The target was a CheW-like domain containing protein from an unclassified Picosynechococcus.

Target sequence: MPIVTTEVDYFRAQLYPPREHQPLAKTKLLVPLQDIAEVVTIQRQDICPIPGVAPGILGVANQRGQLIWIMDLCEIRGDEAASKRLNPQEKLTIMLLQQAQGQVGCVVAQLQGIVSLDLQQGQKIEAQWQTFYPFCDRQLSEGEDWAFLLDIMQLFEYLQMG

Starting minibinder: SRRRLKELLEFLFGVPEEELDETVDFWVRHFKRQMPGKTDEEIIEMLADFYEDNAHLLFRRRRR

Modelled complex:
Amino acid sequence: MPIVTTEVDYFRAQLYPPREHQPLAKTKLLVPLQDIAEVVTIQRQDICPIPGVAPGILGVANQRGQLIWIMDLCEIRGDEAASKRLNPQEKLTIMLLQQAQGQVGCVVAQLQGIVSLDLQQGQKIEAQWQTFYPFCDRQLSEGEDWAFLLDIMQLFEYLQMG
Amino acid sequence: SRRRLKELLEFLFGVPEEELDETVDFWVRHFKRQMPGKTDEEIIEMLADFYEDNAHLLFRRRRR
């Protein structure tokens, strides 16, 4: 007898890889679709840097008259993300993440479609990966690679801790 | 206005007093290109409102 389960739609995205960590280049992020307000394209040069902000914050961009914080999750590891090395005219794909009273844009290298997963799928994120993805609490095997499930509450807590 | 934005930059981001005017001028030039119909004062007010409204996402200040 099947137990009725709740499936959640996720947007699968690939982050910009760190220059020197080849296995991490295959790592994917799964973002609950309900946490994404929209996907936009912003030129790298249109993100205005802000001094004194936490690691991972690229700056502020204007999207149709609204200012939005932009971040690159790869920079959190202390390695410079490839998105900072792109030409100023290079267009970045930004997932606008929405939680309660806050919004932040997350830079991704590639969008890879939508998947539906049972909320119970995956396992607790292993300590070796949590250093790289402190905003994820689960990991899921995808063939020979891992996908990490973003927890938007943990992301916003991380951004607020500095 | 410009004074309010400078106070926010110093309080929220720890921008040194001697760098405040240069920082504001850089930001105004940046956003004015994207919003040519706005005056410098309108851009300054928009930035001040944004930082005031969104300080909870900025992490607390790190010293220099």

Every structure and binding outcome here came from computation, and none from experiment.

The first mutant, L47->V/N54->Y/H56->K, was predicted to diminish binding relative to the starting design. The new tyrosine lay against target W69 and hydrogen-bonded to the backbone of target L159, while the valine kept leucine's contact with target L67 and the lysine found no steady partner. But the binder shifted, and its F31, F50 and L58 lost touch with target V60, I68 and W69, respectively. The starting design remained the template, meaning the best design so far, on which each mutant was built and judged.

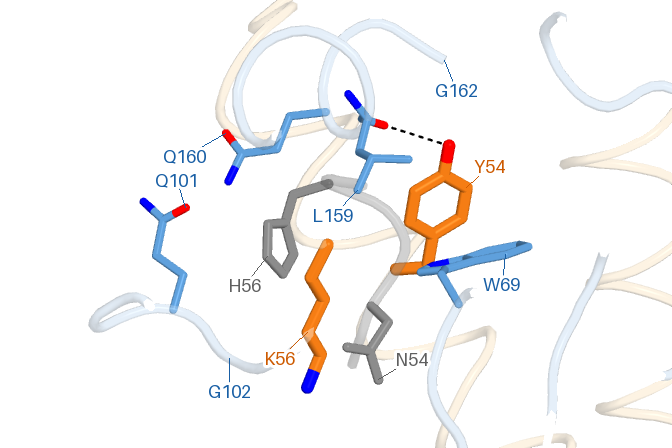
N54->Y/H56->K near target W69, L159 and Q160, with old side chains gray, new ones orange and target residues blue. Only one of the repeated predictions is pictured each time, with dashes for its possible hydrogen bonds; the text follows the consensus of the predictions, so the two can differ.

Q34->N/Y51->I/F59->W was predicted to destabilize the complex. Isoleucine lost the contact that binder Y51 had made with target W69, and the shorter asparagine only grazed target D46. The tryptophan added little, so lost packing was a plausible cause.

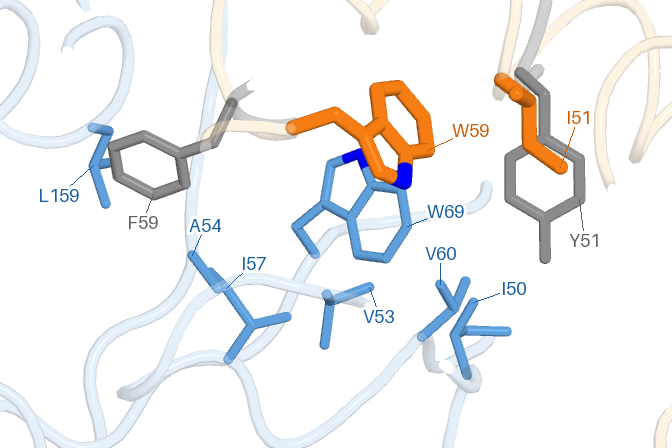
Y51->I/F59->W with target I50, V53, W69 and L159.

With V15->L/Y51->F/F59->W, predicted binding hardly moved, and the template stayed. Leucine settled against target P51, while the tryptophan again stayed at the fringe. Phenylalanine preserved the contact with target W69, suggesting that binder position 51 could do without its hydroxyl.

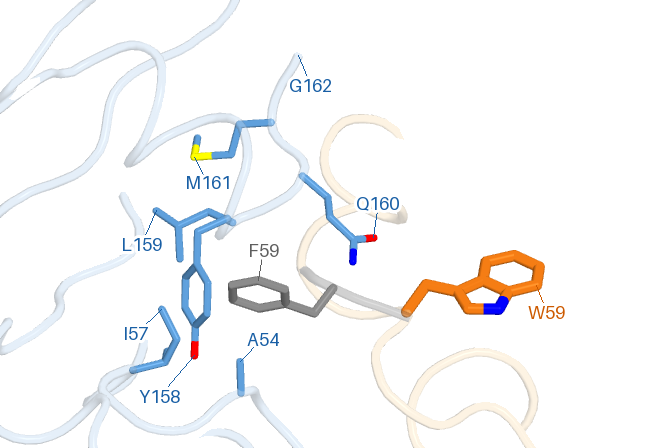
F59->W beside target L159, Q160 and M161.

T39->S/Y51->F/N54->Y was predicted to boost binding, and it became the template. Binder F51 stayed against target W69. Where asparagine had only brushed that tryptophan, binder Y54 now rested on it and hydrogen-bonded to the backbone of target L159. Binder position 39 had no steady contact either way. The tyrosine was an appealing explanation, but it had also appeared in the unsuccessful first mutant, so the credit belonged to the combination.

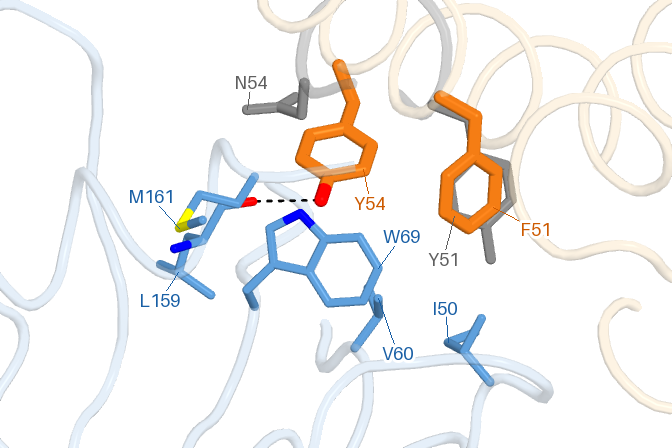
Y51->F/N54->Y among target I50, V60, W69 and L159.

Next came F26->K/F31->R/R62->H, which was predicted to destabilize the complex severely. In the template, binder F26 covered target C48 and P49, and binder F31 lay across target C48, V60, N62 and L67. The mutant could not be placed reliably, so its contacts were unknown. Positive charges probably suited this largely nonpolar surface poorly.

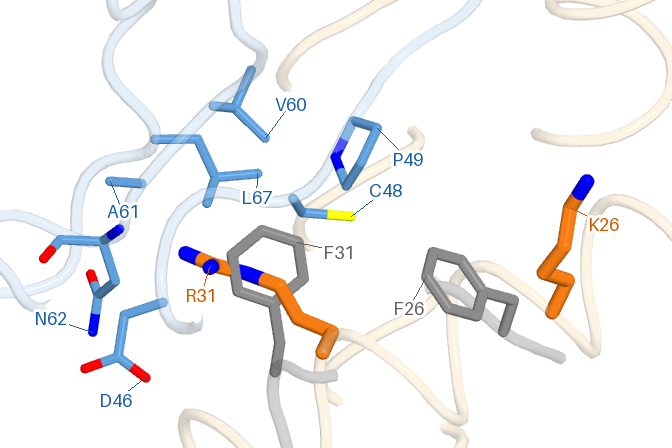
F26->K/F31->R with target C48, P49, V60, N62 and L67.

The single swap T23->Q left predicted binding essentially unchanged and was not kept. Glutamine reached target P51, whereas threonine had made no steady contact. An added contact was evidently no guarantee of improvement.

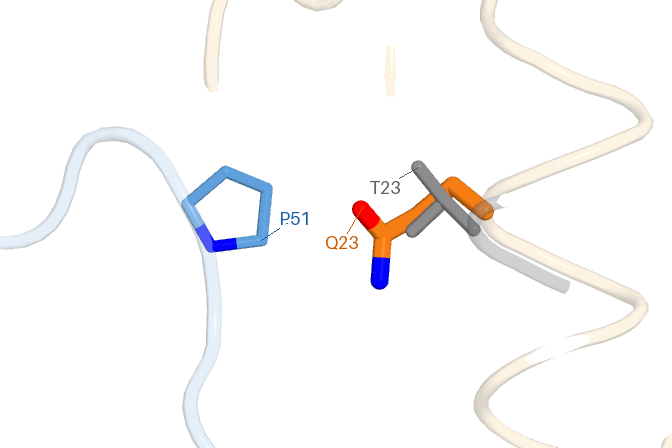
T23->Q next to target P51.

F13->Y/F50->V/L58->T was predicted to diminish binding sharply. Binder Y13 kept target I50 and V53 but lost W69, perhaps because its hydroxyl fitted poorly among nonpolar groups. Binder V50 still met target V60, L67 and W69, with a new backbone hydrogen bond to W69, but offered less surface than a ring. The threonine loosened contact with target Q160, and a salt bridge from binder R33 to target D46 disappeared. Contacts gained elsewhere did not compensate.

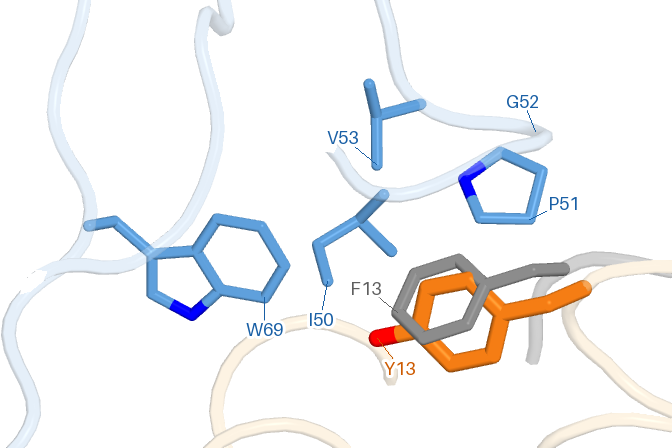
F13->Y near target I50, V53 and W69.

The mutant F13->I/H30->P/L58->I was predicted to destabilize the complex greatly. Binder H30 had leaned on target D46 and C48 and hydrogen-bonded to the D46 backbone. Proline did none of that, and may also have distorted the binder's second helix. The binder shifted, with its residue 13 meeting target P51 instead of I50, V53 and W69, and its residue 58 leaving target Q160 and G162.

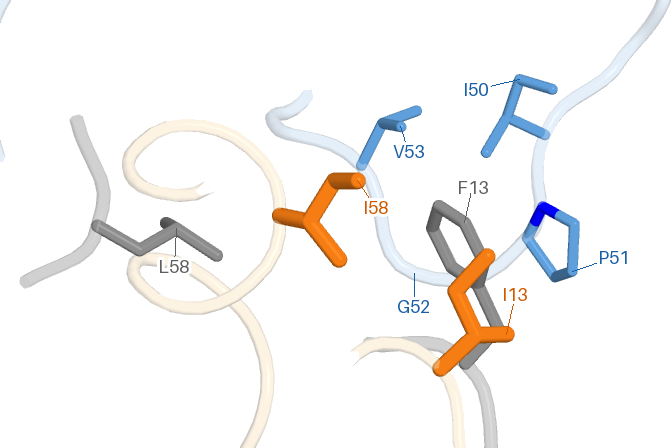
F13->I/L58->I near target I50, P51, G52 and V53, with the old binder laid onto the new pose.

For F31->G/M35->G/F51->N, the prediction was greatly diminished binding. No trustworthy arrangement of the complex emerged. The swaps removed the binder's ring from target C48, V60, N62 and L67, its methionine from target N62, and another ring from target W69. Lost nonpolar surface was a likely cause, and glycine could also have loosened the second helix.

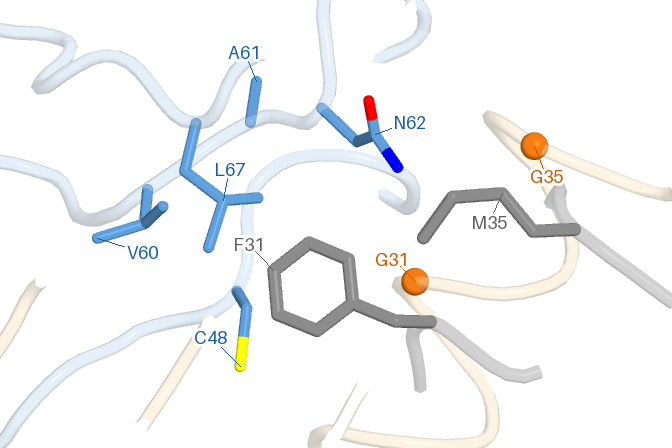
F31->G/M35->G with target C48, V60, N62 and L67.

W27->L, on its own, was predicted to stabilize the complex and was carried forward. The tryptophan had rested on target C48 and I50 and hydrogen-bonded to the backbone of target P49, whereas leucine only skimmed them. Around it, however, binder F13 gained contact with target G52, and binder V15 and T23 with target P51. The smaller side chain may have let its neighbors close in on this target loop.

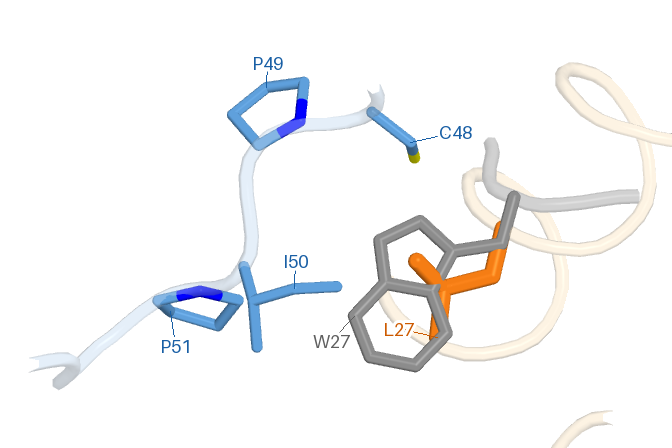
W27->L beside target C48, P49, I50 and P51.

On that template, D53->E/L58->V/F59->N was predicted to boost binding, and all three swaps were kept. Valine touched target Q160 just as leucine had, and binder positions 53 and 59 had no steady partner before or after. Binder F13 even lost its contact with target G52. The contacts did not explain this gain.

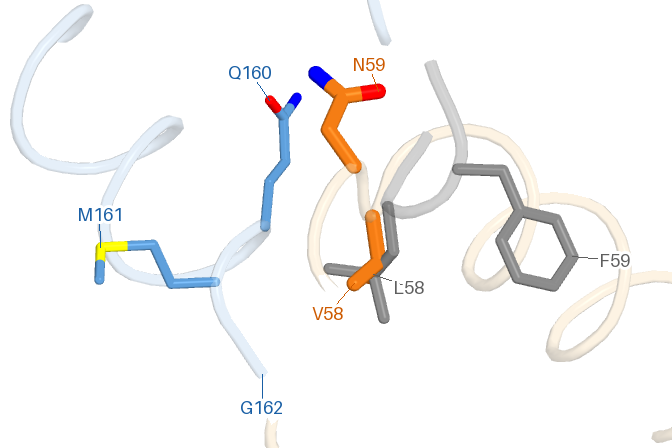
L58->V/F59->N near target Q160, M161 and G162.

R63->M made no appreciable difference to the predicted stability of the complex, so the template stood. Neither arginine nor methionine engaged the target steadily from this spot in the binder's tail.

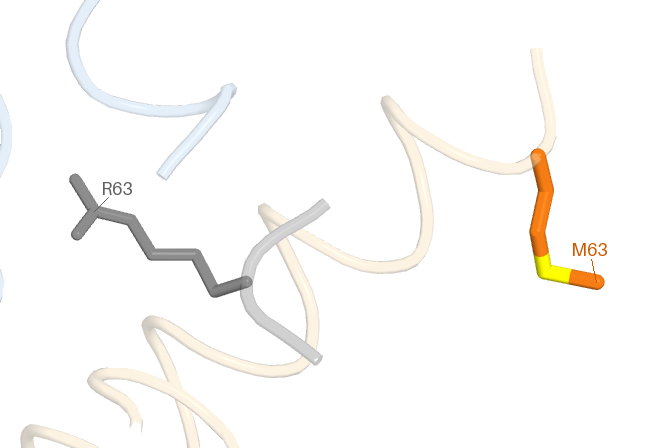
R63->M, with the old binder laid onto the new pose and no target residue close enough to draw.

F13->M/F26->Y/V58->I was predicted to diminish binding. Methionine made only glancing contact where binder F13 had sat against target I50, V53 and W69. The tyrosine held target C48 but lost P49, while the isoleucine stayed with target Q160. Binder T23 also let go of target P51, so a looser fit along that loop seemed a reasonable explanation.

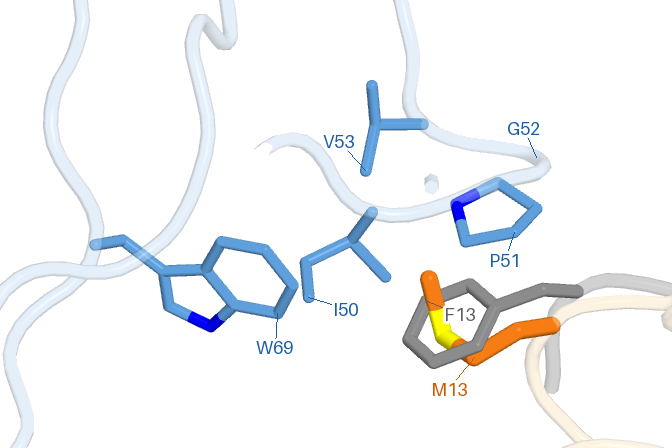
F13->M among target I50, P51, G52, V53 and W69.

Predicted binding held about level with L27->F/L47->Y/Y54->W, which was not adopted. Phenylalanine engaged target C48, I50 and P51, and tyrosine retained target L67. Tryptophan covered target W69, L159 and Q160 but gave up the hydrogen bond to the L159 backbone, while binder F31 lost target C48 and V60. Gains and losses may have cancelled.

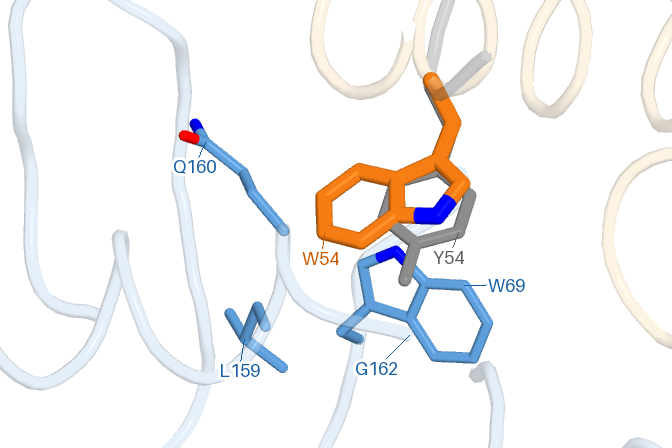
Y54->W with target W69, L159, Q160 and G162.

The swaps F13->M/V15->E/Y54->Q were predicted to destabilize the complex. This time methionine reached target I50 and W69, though not V53. Glutamate kept the contact with target P51 but brought a charge to a nonpolar ring. Glutamine only brushed target W69 and L159 and lacked the tyrosine's hydrogen bond. Any of these could have contributed.

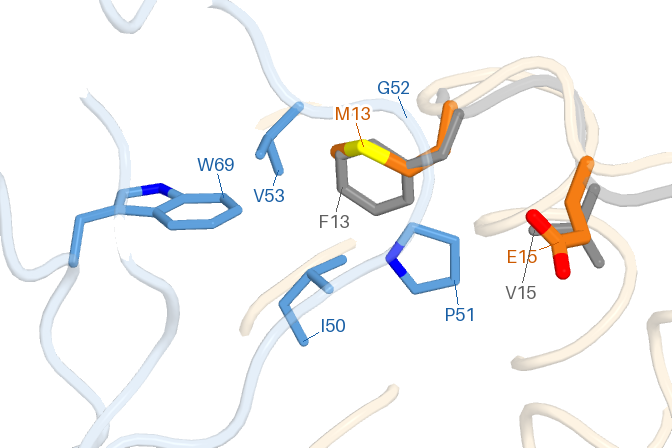
F13->M/V15->E near target I50, P51, V53 and W69.

Q34->I/L47->H/F50->N was predicted to diminish binding drastically. The template's F50 had spanned target V60, L67, I68 and W69, its L47 had shared target L67, and its Q34 had met target D46. The mutant's position was too uncertain to read contacts from, but polar side chains were probably a poor match for the target's hydrophobic strands.

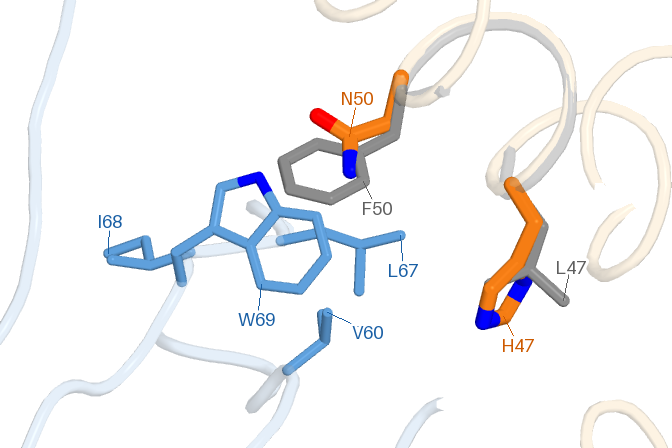
L47->H/F50->N near target V60, L67, I68 and W69, with the mutant laid onto the earlier design's pose.

With D49->N/Y54->N/L57->I, the complex was predicted to be destabilized. Returning binder position 54 to asparagine removed the hydrogen bond to target L159 and left only faint contact with target W69 and M161. Binder residue 57 traded target Q101 and Q160 for W69 and M161, and binder residue 49 still had no steady partner. This fitted a useful role for the tyrosine without isolating it.

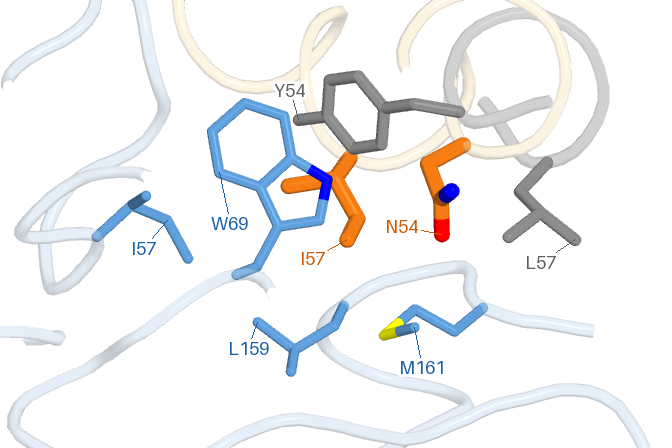
Y54->N/L57->I near target W69, L159 and M161, with the old binder laid onto the new pose.

F31->L was predicted neither to boost nor to diminish binding noticeably, and the template was retained. Leucine kept target C48 but gave up V60, A61, N62 and L67. Nearby, binder H30 moved its hydrogen bond to the backbone of target Q45, and binder Q34 took over the one to target D46. Such adjustments may have offset the smaller side chain.

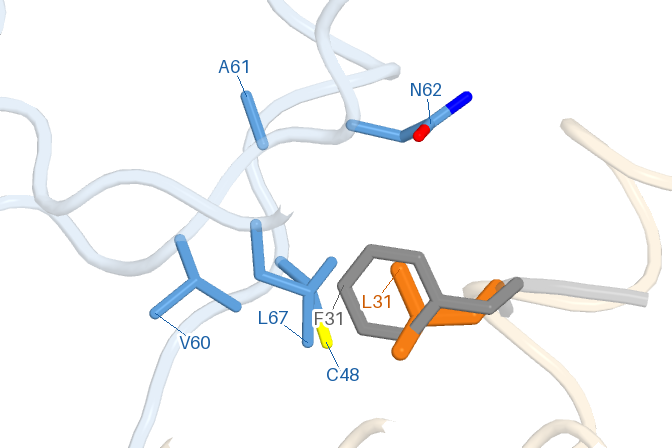
F31->L with target C48, V60, A61, N62 and L67.

The best design overall therefore carried W27->L/T39->S/Y51->F/D53->E/N54->Y/L58->V/F59->N. Together these swaps were predicted to boost binding greatly over the start, and the interface was modelled with confidence.

Final sequence: SRRRLKELLEFLFGVPEEELDETVDFLVRHFKRQMPGKSDEEIIEMLADFFEEYAHLVNRRRRR

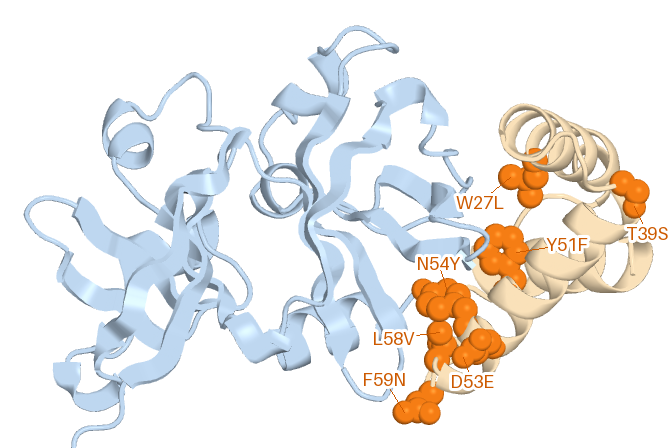
The whole final complex, with the target pale blue, the binder pale orange and side chains that differ from the start as orange spheres.

The predictions favored a broad hydrophobic face on the binder. Its F13, V15, T23 and F26 lined the target loop from C48 to V53, while its F31, M46, L47, F50 and F51 covered the target strands around V60, L67 and W69. Phenylalanine was the safest choice at binder positions 13, 26 and 50, since every mutant replacing it there fared worse, although always alongside other swaps. Single swaps showed that binder position 31 accepted leucine as well as phenylalanine, and that position 27 preferred leucine to tryptophan.

Against target W69, the favored designs had aromatic rings at binder positions 51 and 54, with tyrosine at 54 adding a hydrogen bond to the backbone of target L159. Binder H30 made a similar polar link to the backbone of target D46, and the nonpolar binder L57 and V58 rested on target Q160. Judging from the combined swaps, the things to avoid in the binder were charges at 26 and 31, small or polar replacements for the rings at 50, 51 and 54, and proline or glycine in the second helix.